Mutating a minibinder against a CopG family regulator

The target is a CopG family transcriptional regulator from Acetobacteraceae, or possibly one domain of it.

Target sequence: MSEKRKLNHSLLVRLDDDLYGRITEQARQQDVTANSLVRRTMADTLSYPLPPNQTVKAFAPPKPEYIKELYRLRESTAELCGALVQYAIKSRQEGHVMAHEEAEKLIPDVHDAVRNLDRLRKKLEGK

Starting minibinder: MRRRRRRRRRRRRRLREILEEALERLPAVLEALERMDDVADPEIADQFRRLFGRVSRFFYRLGR

A model of the two together, with the target as the first chain:
Amino acid sequence: MSEKRKLNHSLLVRLDDDLYGRITEQARQQDVTANSLVRRTMADTLSYPLPPNQTVKAFAPPKPEYIKELYRLRESTAELCGALVQYAIKSRQEGHVMAHEEAEKLIPDVHDAVRNLDRLRKKLEGK
Amino acid sequence: MRRRRRRRRRRRRRLREILEEALERLPAVLEALERMDDVADPEIADQFRRLFGRVSRFFYRLGR
């Protein structure tokens, strides 16, 4: 985490289509970002030792499919939370003490998962 | 208690269906979280795995 913040400088390099295509294709084959490929290649050329954690893997597949899966998982998890609440109420009414206690322990954690999924979805949309 | 039997049947099918849908989507989301190490805390993926494991075991005991 903090080591990625040590990359405090940037250069704008303009490339023709052929060179840009070669760089992006090779980065894809190596499953890293184009910036990471260039950084490692230039460091090797200059005999500069890179810290091992300055390689950044490529991002996940296109956002629309990924955001849709996050949203659907969030929706299913929120519905699960509601169903667990109803189950906990019924278990108390019927005197099923252990089932009630187990459901009550799960509910806050399932609710937190919904919030985390929603937060992740919003981050992806903002990027 | 005809009304209770209806709710119990609906509740069992619905709860099972909800859980199955979430479990079906979970692997793709977890894989993506691990690939986005700059965006997501890696511990969040582990938390999701543990949580849905707990929910699955709880539901297994219910559904016998």
């Amino acid at each position: 985490m903090s080591e990625k913040r040590k990359l405090n400088h940037s250069l704008l390099v303009r490339l023709d289509d052929d060179l840009y295509g070669r760089i992006t294709e090779q980065a894809r084959q190596q499953d890293v970002t184009a910036n990471s490929l260039v950084r490692r290649t230039m460091a090797d050329t200059l005999s500069y030792p890179l810290p091992p954690n300055q390689t950044v893997k490529a991002f996940a597949p296109p956002k629309p499919e990924y955001i849709k899966e996050l949203y659907r998982l969030r929706e299913s998890t929120a519905e699960l939370c509601g169903a667990l609440v109803q189950y906990a109420i019924k278990s108390r009414q019927e005197g099923h003490v252990m089932a009630h206690e187990e459901a009550e322990k799960l509910i806050p954690d399932v609710h937190d998962a919904v919030r985390n999924l929603d937060r992740l979805r919003k981050k992806l949309e903002g990027k | 208690m005809r009304r209770r039997r209806r709710r119990r049947r609906r509740r069992r099918r619905r709860l099972r269906e909800i859980l199955e849908e979430a479990l079906e989507r979970l692997p793709a989301v977890l894989e993506a979280l691990e690939r986005m190490d700059d965006v997501a805390d890696p511990e969040i993926a582990d938390q999701f795995r543990r949580l849905f494991g707990r929910v699955s075991r709880f539901f297994y005991r219910l559904g016998r």

Every structure and outcome here is computed, with effects on binding inferred from predicted complexes rather than measured.

What happens when the binder takes p.Arg4Met and p.Arg8Leu in its first helix and p.Leu51Arg in its second? Computed binding goes down, and the starting sequence remains the working design. Neither original arginine has a lasting target contact, whereas Leu51 rests against target Asp109 and Val110. The candidate cannot be placed reliably, so losing that leucine is a plausible cause but an unproven one.

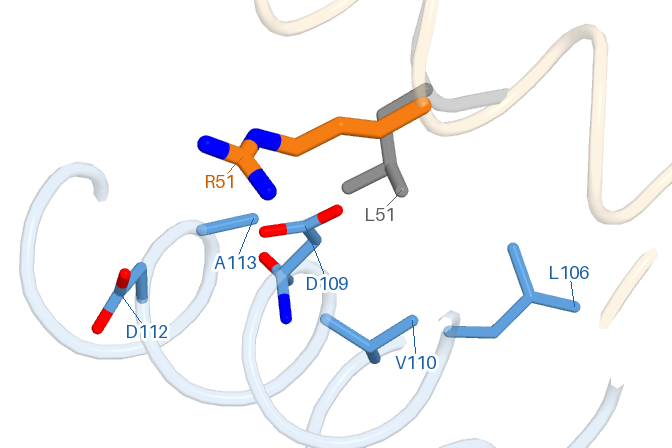
Binder p.Leu51Arg, overlaid on the earlier pose near target Asp109 and Val110, with the old side chain gray, the new one orange and target residues blue. Here and below, any dashes link polar atoms that lie close in one sampled model; the text goes by what most predictions agree on, which may be fewer bonds.

How does p.Leu51Trp fare on its own? It is predicted to be strongly deleterious, and no trustworthy binding arrangement emerges. Tryptophan is hydrophobic like leucine, but its rigid double ring may not fit beside target Asp109 and Val110.

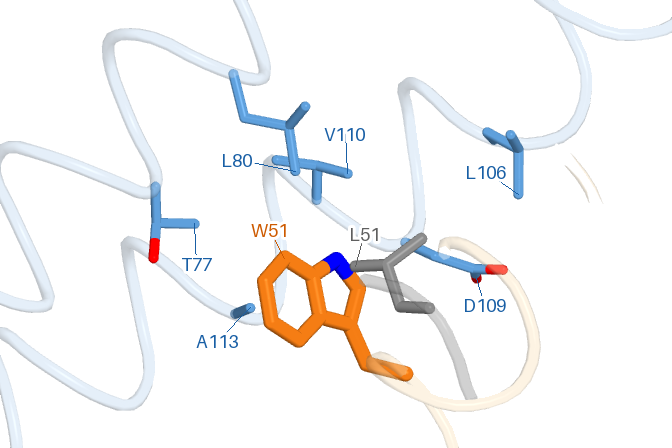
Binder p.Leu51Trp beside target Leu106, Asp109, Val110 and Ala113.

What about the next residue along, with p.Phe52Asp? The modelled interaction gets weaker. Phe52 only grazes target Leu73, Thr77 and Leu80, and the candidate's placement is uncertain. The ring may help fill this largely nonpolar space, which a small, charged aspartate would do poorly.

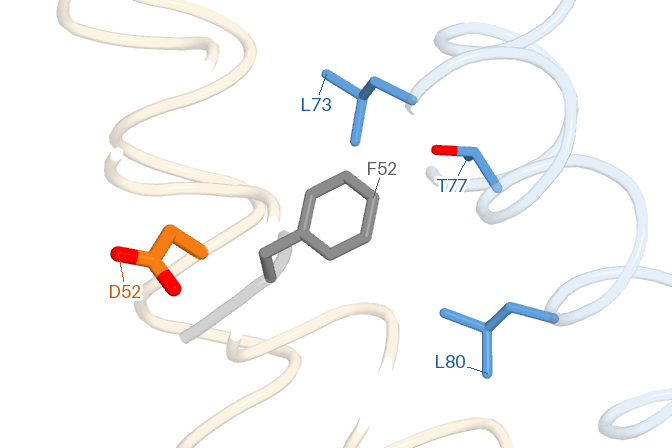
Binder p.Phe52Asp with target Leu73, Thr77 and Leu80.

What comes of combining p.Leu33Val in the first helix with p.Leu51Gly and p.Leu62Ile in the second? Computed binding falls sharply. The original leucines meet target Leu120, the Asp109 and Val110 pair, and Tyr87, respectively. Glycine removes a side chain, and all three replacements suit helices less well than leucine, but their effects cannot be separated and the new complex is uncertain.

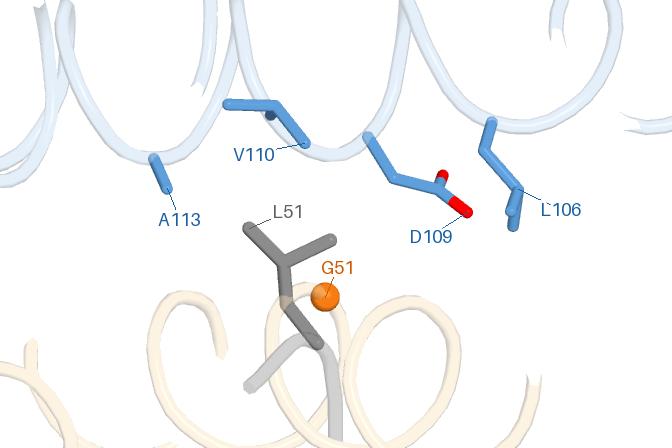
Binder p.Leu51Gly near target Leu106, Asp109, Val110 and Ala113.

How does position 52 respond to p.Phe52Leu? This is predicted to be harmful, again without a dependable pose. Leucine keeps a nonpolar side chain near target Leu73 and Leu80, so hydrophobicity alone seems insufficient. Phenylalanine's size or shape may matter, though its faint target contacts do not settle why.

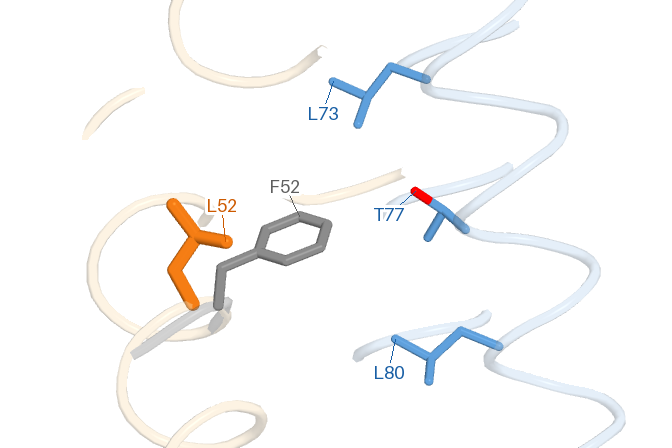
Binder p.Phe52Leu, overlaid on the earlier pose near target Leu73, Thr77 and Leu80.

What does reversing a charge in the first helix, p.Arg25Glu, do? The modelled interaction weakens. Arg25 forms a salt bridge with target Glu69 and lies along Leu73 and the similarly charged Arg72. Glutamate might suit Arg72, but it probably sacrifices both the bridge and arginine's long contact surface. The model offers no reliable placement to confirm this.

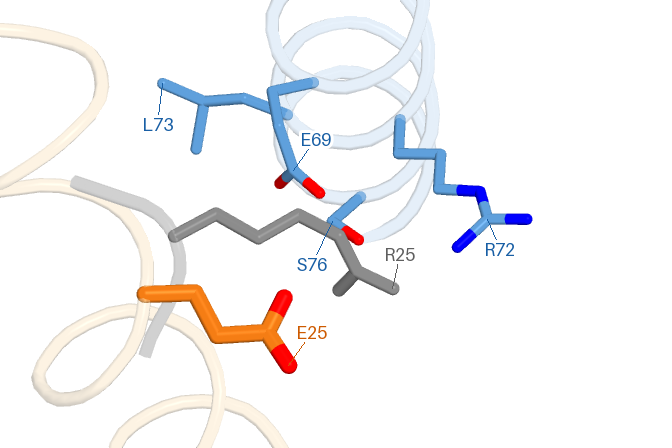
Binder p.Arg25Glu among target Glu69, Arg72, Leu73 and Ser76.

And p.Val39Ala, in the loop between the binder's helices? It is predicted to be deleterious. Val39 touches target Lys123 and Lys127, and its backbone hydrogen-bonds to Lys123. Alanine could keep a backbone bond, but the candidate has no secure pose. One possibility is that the smaller residue leaves the loop less constrained.

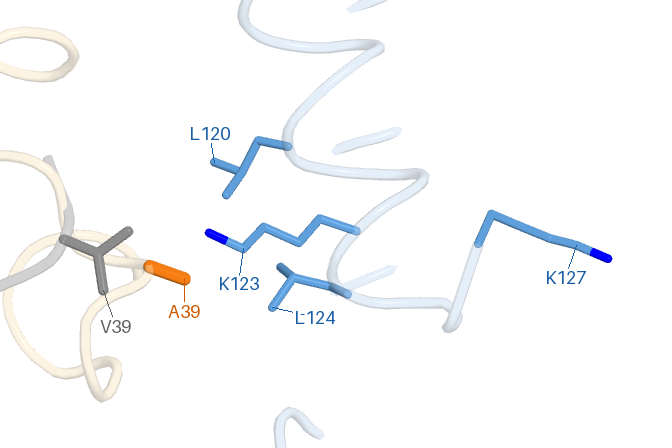
Binder p.Val39Ala near target Lys123, Leu124 and Lys127.

What follows from p.Arg8His, p.Ala22Phe and p.Ala32Met, all in the first helix? Computed binding goes up, and this candidate becomes the working design. His8 reaches target Tyr87 and His96, where arginine had no stable partner. Ala22 merely skimmed target Leu73 and Ser76, while Phe22 settles against Thr77 and Leu80. Met32 extends alanine's contact with target Tyr66 to Glu69 and Leu70.

The binder also shifts, bringing its Arg11 into a salt bridge with target Glu94 and drawing its Arg25 away from target Arg72 and Leu73. Larger side chains at 22 and 32 plausibly fill space along the target helix, but no single mutation can take the credit.

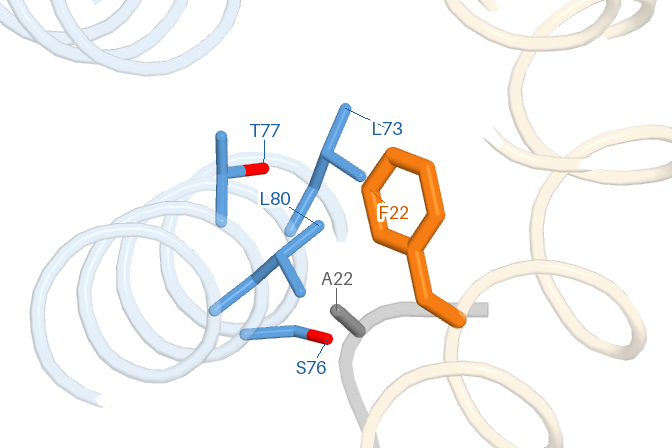
Binder p.Ala22Phe with target Leu73, Ser76, Thr77 and Leu80.

Does p.Arg49Lys, in the second helix, make a difference? It is predicted to be neutral and is not kept. Neither side chain holds a target contact, and the charge is preserved. The binder's loop loses contacts with target Thr33 and Asn35 at no apparent cost.

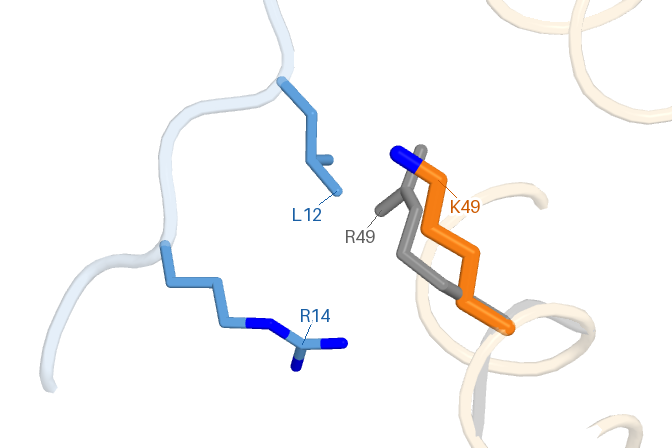
Binder p.Arg49Lys near target Leu12 and Arg14, with the old binder overlaid on the new pose.

What if position 32 changes again, through p.Met32Gln? Computed binding stays about level, so methionine remains. Glutamine, similar in length but polar, keeps the contact with target Tyr66 and gives up Glu69 and Leu70. Elsewhere, binder Glu21 gains a hydrogen bond to target Ser76 while some nonpolar contacts disappear. Methionine's extra reach therefore seems dispensable.

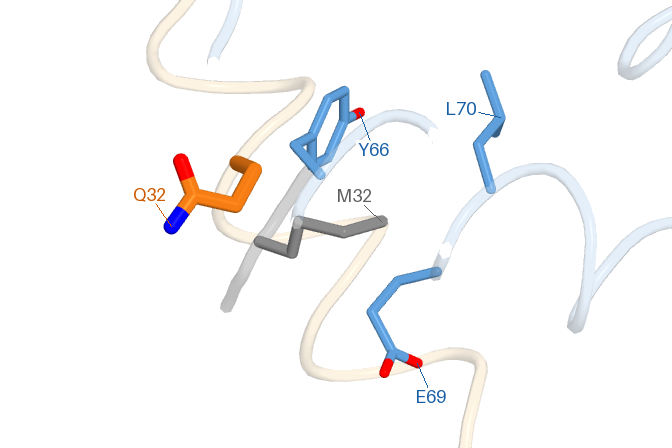
Binder p.Met32Gln beside target Tyr66, Glu69 and Leu70.

How does the working design take p.Leu51Thr? The modelled interaction gets weaker. Threonine still touches target Asp109 and Val110, but it is shorter, more polar and less suited to a helix, so it may fit less snugly. Farther away, binder Ile18 loses target Glu79, and binder Asp37 loses its bonds to target Asn35 and Arg39.

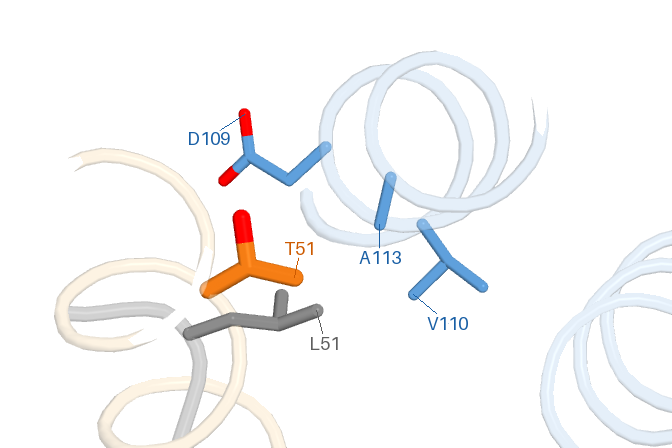
Binder p.Leu51Thr near target Asp109, Val110 and Ala113, with the old binder overlaid on the new pose.

What is the effect of lengthening an acidic loop residue with p.Asp38Glu? It is predicted to be harmless but no advance, and is left behind. Asp38 touches target Thr33, hydrogen-bonds to Ser36 and pairs with Arg39. In the shifted pose, Glu38 only brushes target Tyr66 and Leu124. Those polar loop contacts apparently contribute little, or are offset by the rearrangement.

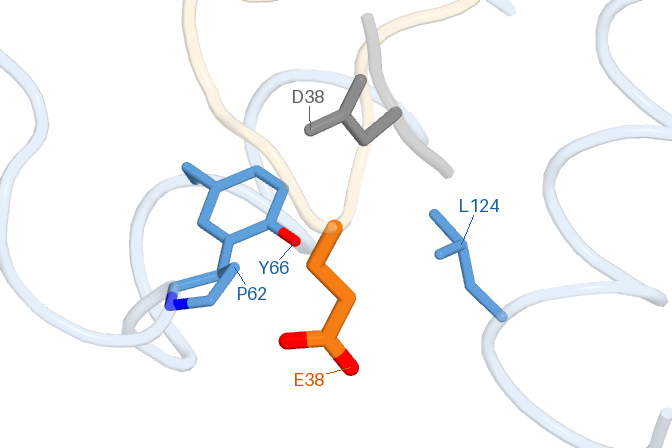
Binder p.Asp38Glu near target Pro62, Tyr66 and Leu124, with the old binder overlaid on the new pose.

Where do p.Arg4Tyr, p.Asp37Lys and p.Arg54Lys, spread across both helices and the loop, leave the design? Computed binding hardly moves, and none is adopted. The pose shifts, with Tyr4 touching target Glu94 as arginine did, while Lys37 loses aspartate's bonds to target Asn35 and Arg39. Lys54 gives up contact with target Leu106 and a hydrogen bond to the Lys105 backbone, but keeps the salt bridge to Asp109. Either positive side chain may serve there.

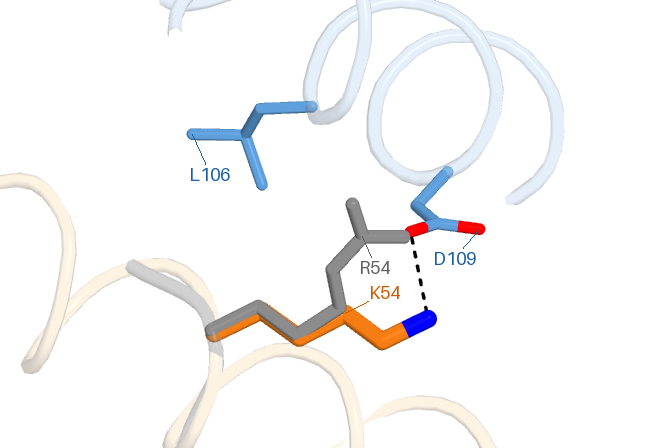
Binder p.Arg54Lys with target Leu106 and Asp109, the old binder overlaid on the new pose.

What about p.Arg35Glu in the first helix, p.Val39Ala in the loop and p.Leu62Lys near the binder's end? Together they are predicted to be harmful. Glu35 retains a hydrogen bond to target Tyr66 but not arginine's broader contact. Ala39 trades valine's contacts with target Phe59 and Leu124 for a backbone bond to Lys123, and Lys62 loses leucine's light touch on target Tyr87. The alanine is a suspect given its earlier result alone, though the others may contribute.

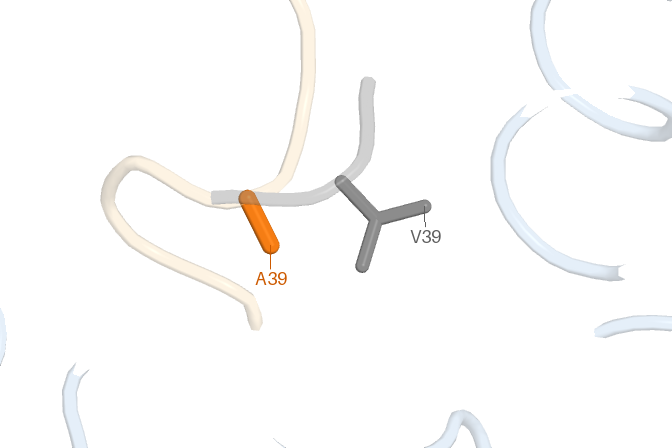
Binder p.Val39Ala, with the old binder overlaid on the new pose and no target residue close enough to draw.

How does p.Val39Pro fare at that same loop position? The modelled interaction gets stronger, and proline joins the working design. Direct contacts do not explain this, since Pro39 gives up target Phe59 and Leu124 and finds no lasting partner. Its ring restricts the backbone as alanine cannot, and may hold the loop in a shape that positions the helices well. Meanwhile, binder Arg25 returns to target Arg72 and Leu73.

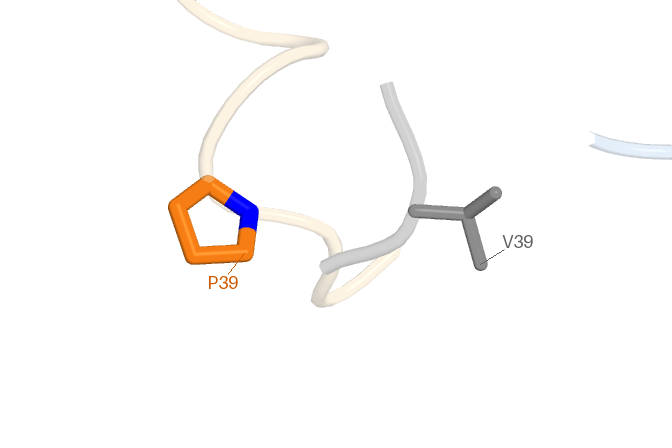
Binder p.Val39Pro, with the old binder overlaid on the new pose and no target residue within drawing range.

What does p.Leu26Met do in the first helix? Computed binding goes down. Leu26 sits against target Leu73, which methionine scarcely reaches. As the pose shifts, binder Phe22 and Arg25 also lose Leu73, and binder Leu33 loses target Leu120. Branched leucine may brace this nonpolar cluster better than flexible methionine.

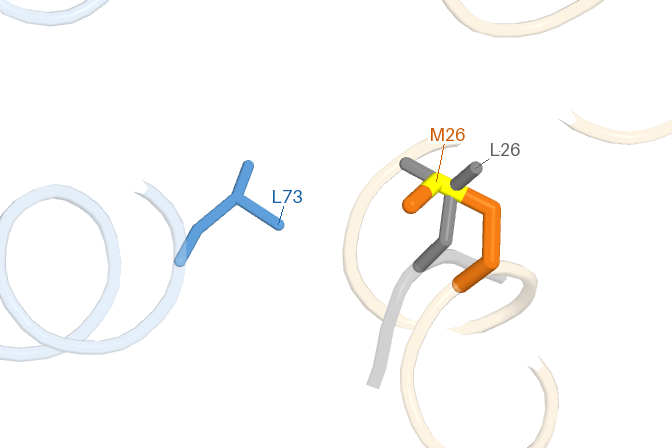
Binder p.Leu26Met beside target Leu73, with the old binder overlaid on the new pose.

What results from p.Arg12Ser and p.Glu34Ala in the first helix with p.Gln47His in the second? The set is predicted to be neutral, and the working design stands. Ser12 and Ala34 shed only marginal contacts. His47 keeps glutamine's hydrogen bond to target Asn116, adds hydrogen bonding to Asp109, and touches Asp112 and Ala113. Binder Asp38, however, loses a salt bridge to target Lys123. A richer local network need not improve the whole interface.

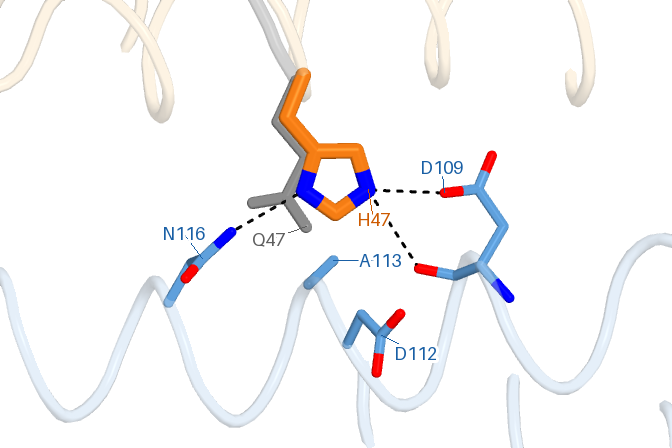
Binder p.Gln47His with target Asp109, Asp112, Ala113 and Asn116, the old binder overlaid on the new pose.

How does p.Arg25Lys compare with the working design? It is predicted to be deleterious. Arg25 lies against target Arg72 and Leu73, whereas lysine makes no persistent contact. The binder shifts, its Phe22 losing target Leu73 and its Leu33 losing target Leu120. Since both lysine and glutamate do worse here, arginine's length and flat guanidinium group probably matter beyond charge alone.

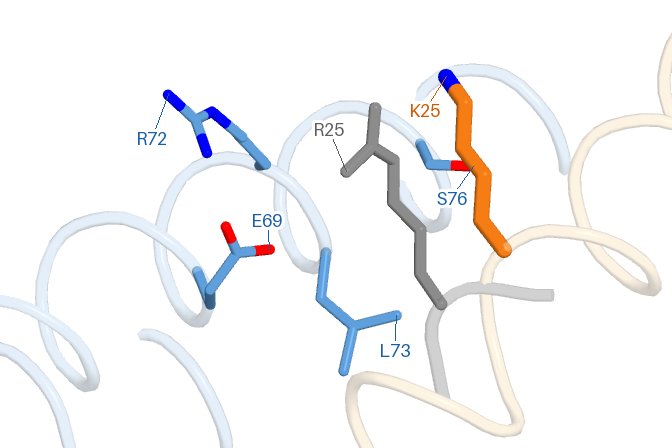
Binder p.Arg25Lys among target Glu69, Arg72, Leu73 and Ser76.

What happens with p.Ile18Lys in the first helix? It is predicted to be beneficial and is carried forward. Lysine keeps isoleucine's contacts with target Glu79 and Leu80, adds Ala83, and forms a salt bridge with Glu79. It likely suits this mixed surface because its hydrocarbon stem covers nonpolar atoms while its charged tip meets the acid. The pose shifts too, with binder Glu21 reaching target Ser76 and binder Asp38 releasing target Lys123.

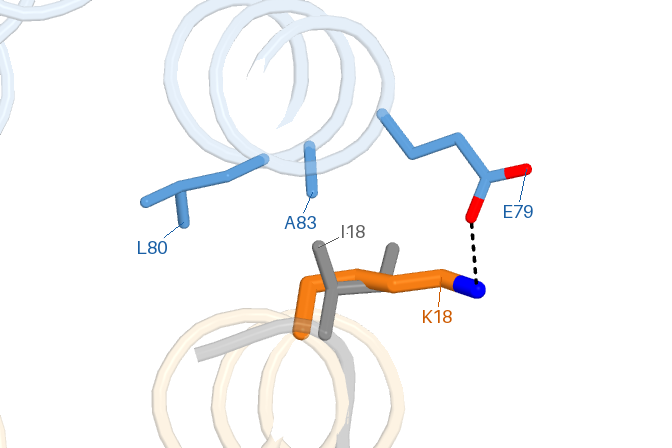
Binder p.Ile18Lys near target Glu79, Leu80 and Ala83, with the old binder overlaid on the new pose.

The best design overall carries p.Arg8His, p.Ile18Lys, p.Ala22Phe, p.Ala32Met and p.Val39Pro. Its predicted binding is far better than the start's, and its interface is modelled with confidence.

Final sequence: MRRRRRRHRRRRRRLREKLEEFLERLPAVLEMLERMDDPADPEIADQFRRLFGRVSRFFYRLGR

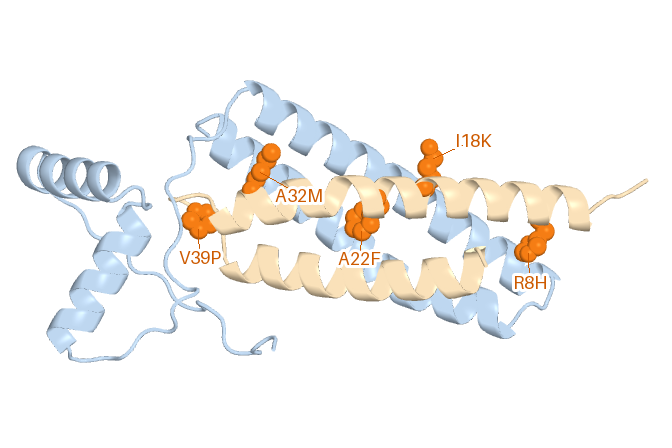
The whole final complex, with the target pale blue, the binder pale orange and side chains that differ from the start as orange spheres.

So what does this target want from a binder? The predictions favor two helices that lay nonpolar side chains along its helical surface. On the binder's first helix, Phe22, Leu26 and Val29 gather around target Leu73, Leu15 and Leu19 cover target Ala83, Leu84 and Leu80, and Leu33 meets target Leu120. On the second, Phe48 lies against target Ala113 and Leu117, Leu51 against Asp109 and Val110, and Phe58 against Leu84 and Leu106. Several of these are never mutated, so their importance is inferred from the model alone.

Around this core, the predictions favor long, positive binder side chains facing target acids: Lys18 to Glu79, Arg25 to Glu69, Arg11 to Glu94, Arg54 to Asp109 and Arg61 to Glu102. They also favor proline at binder position 39 and the combination of His8, Phe22 and Met32, although glutamine does about as well at 32. Binder positions 38 and 49 appear to tolerate conservative swaps.

The changes to avoid, by these predictions, are replacing the binder's Leu51 with something bulkier, smaller or more polar, exchanging its Phe52 for aspartate or leucine, and putting alanine at 39. Even the mild-looking swaps of Arg25 to lysine and Leu26 to methionine weaken computed binding, which suggests that shape counts here as well as chemical class.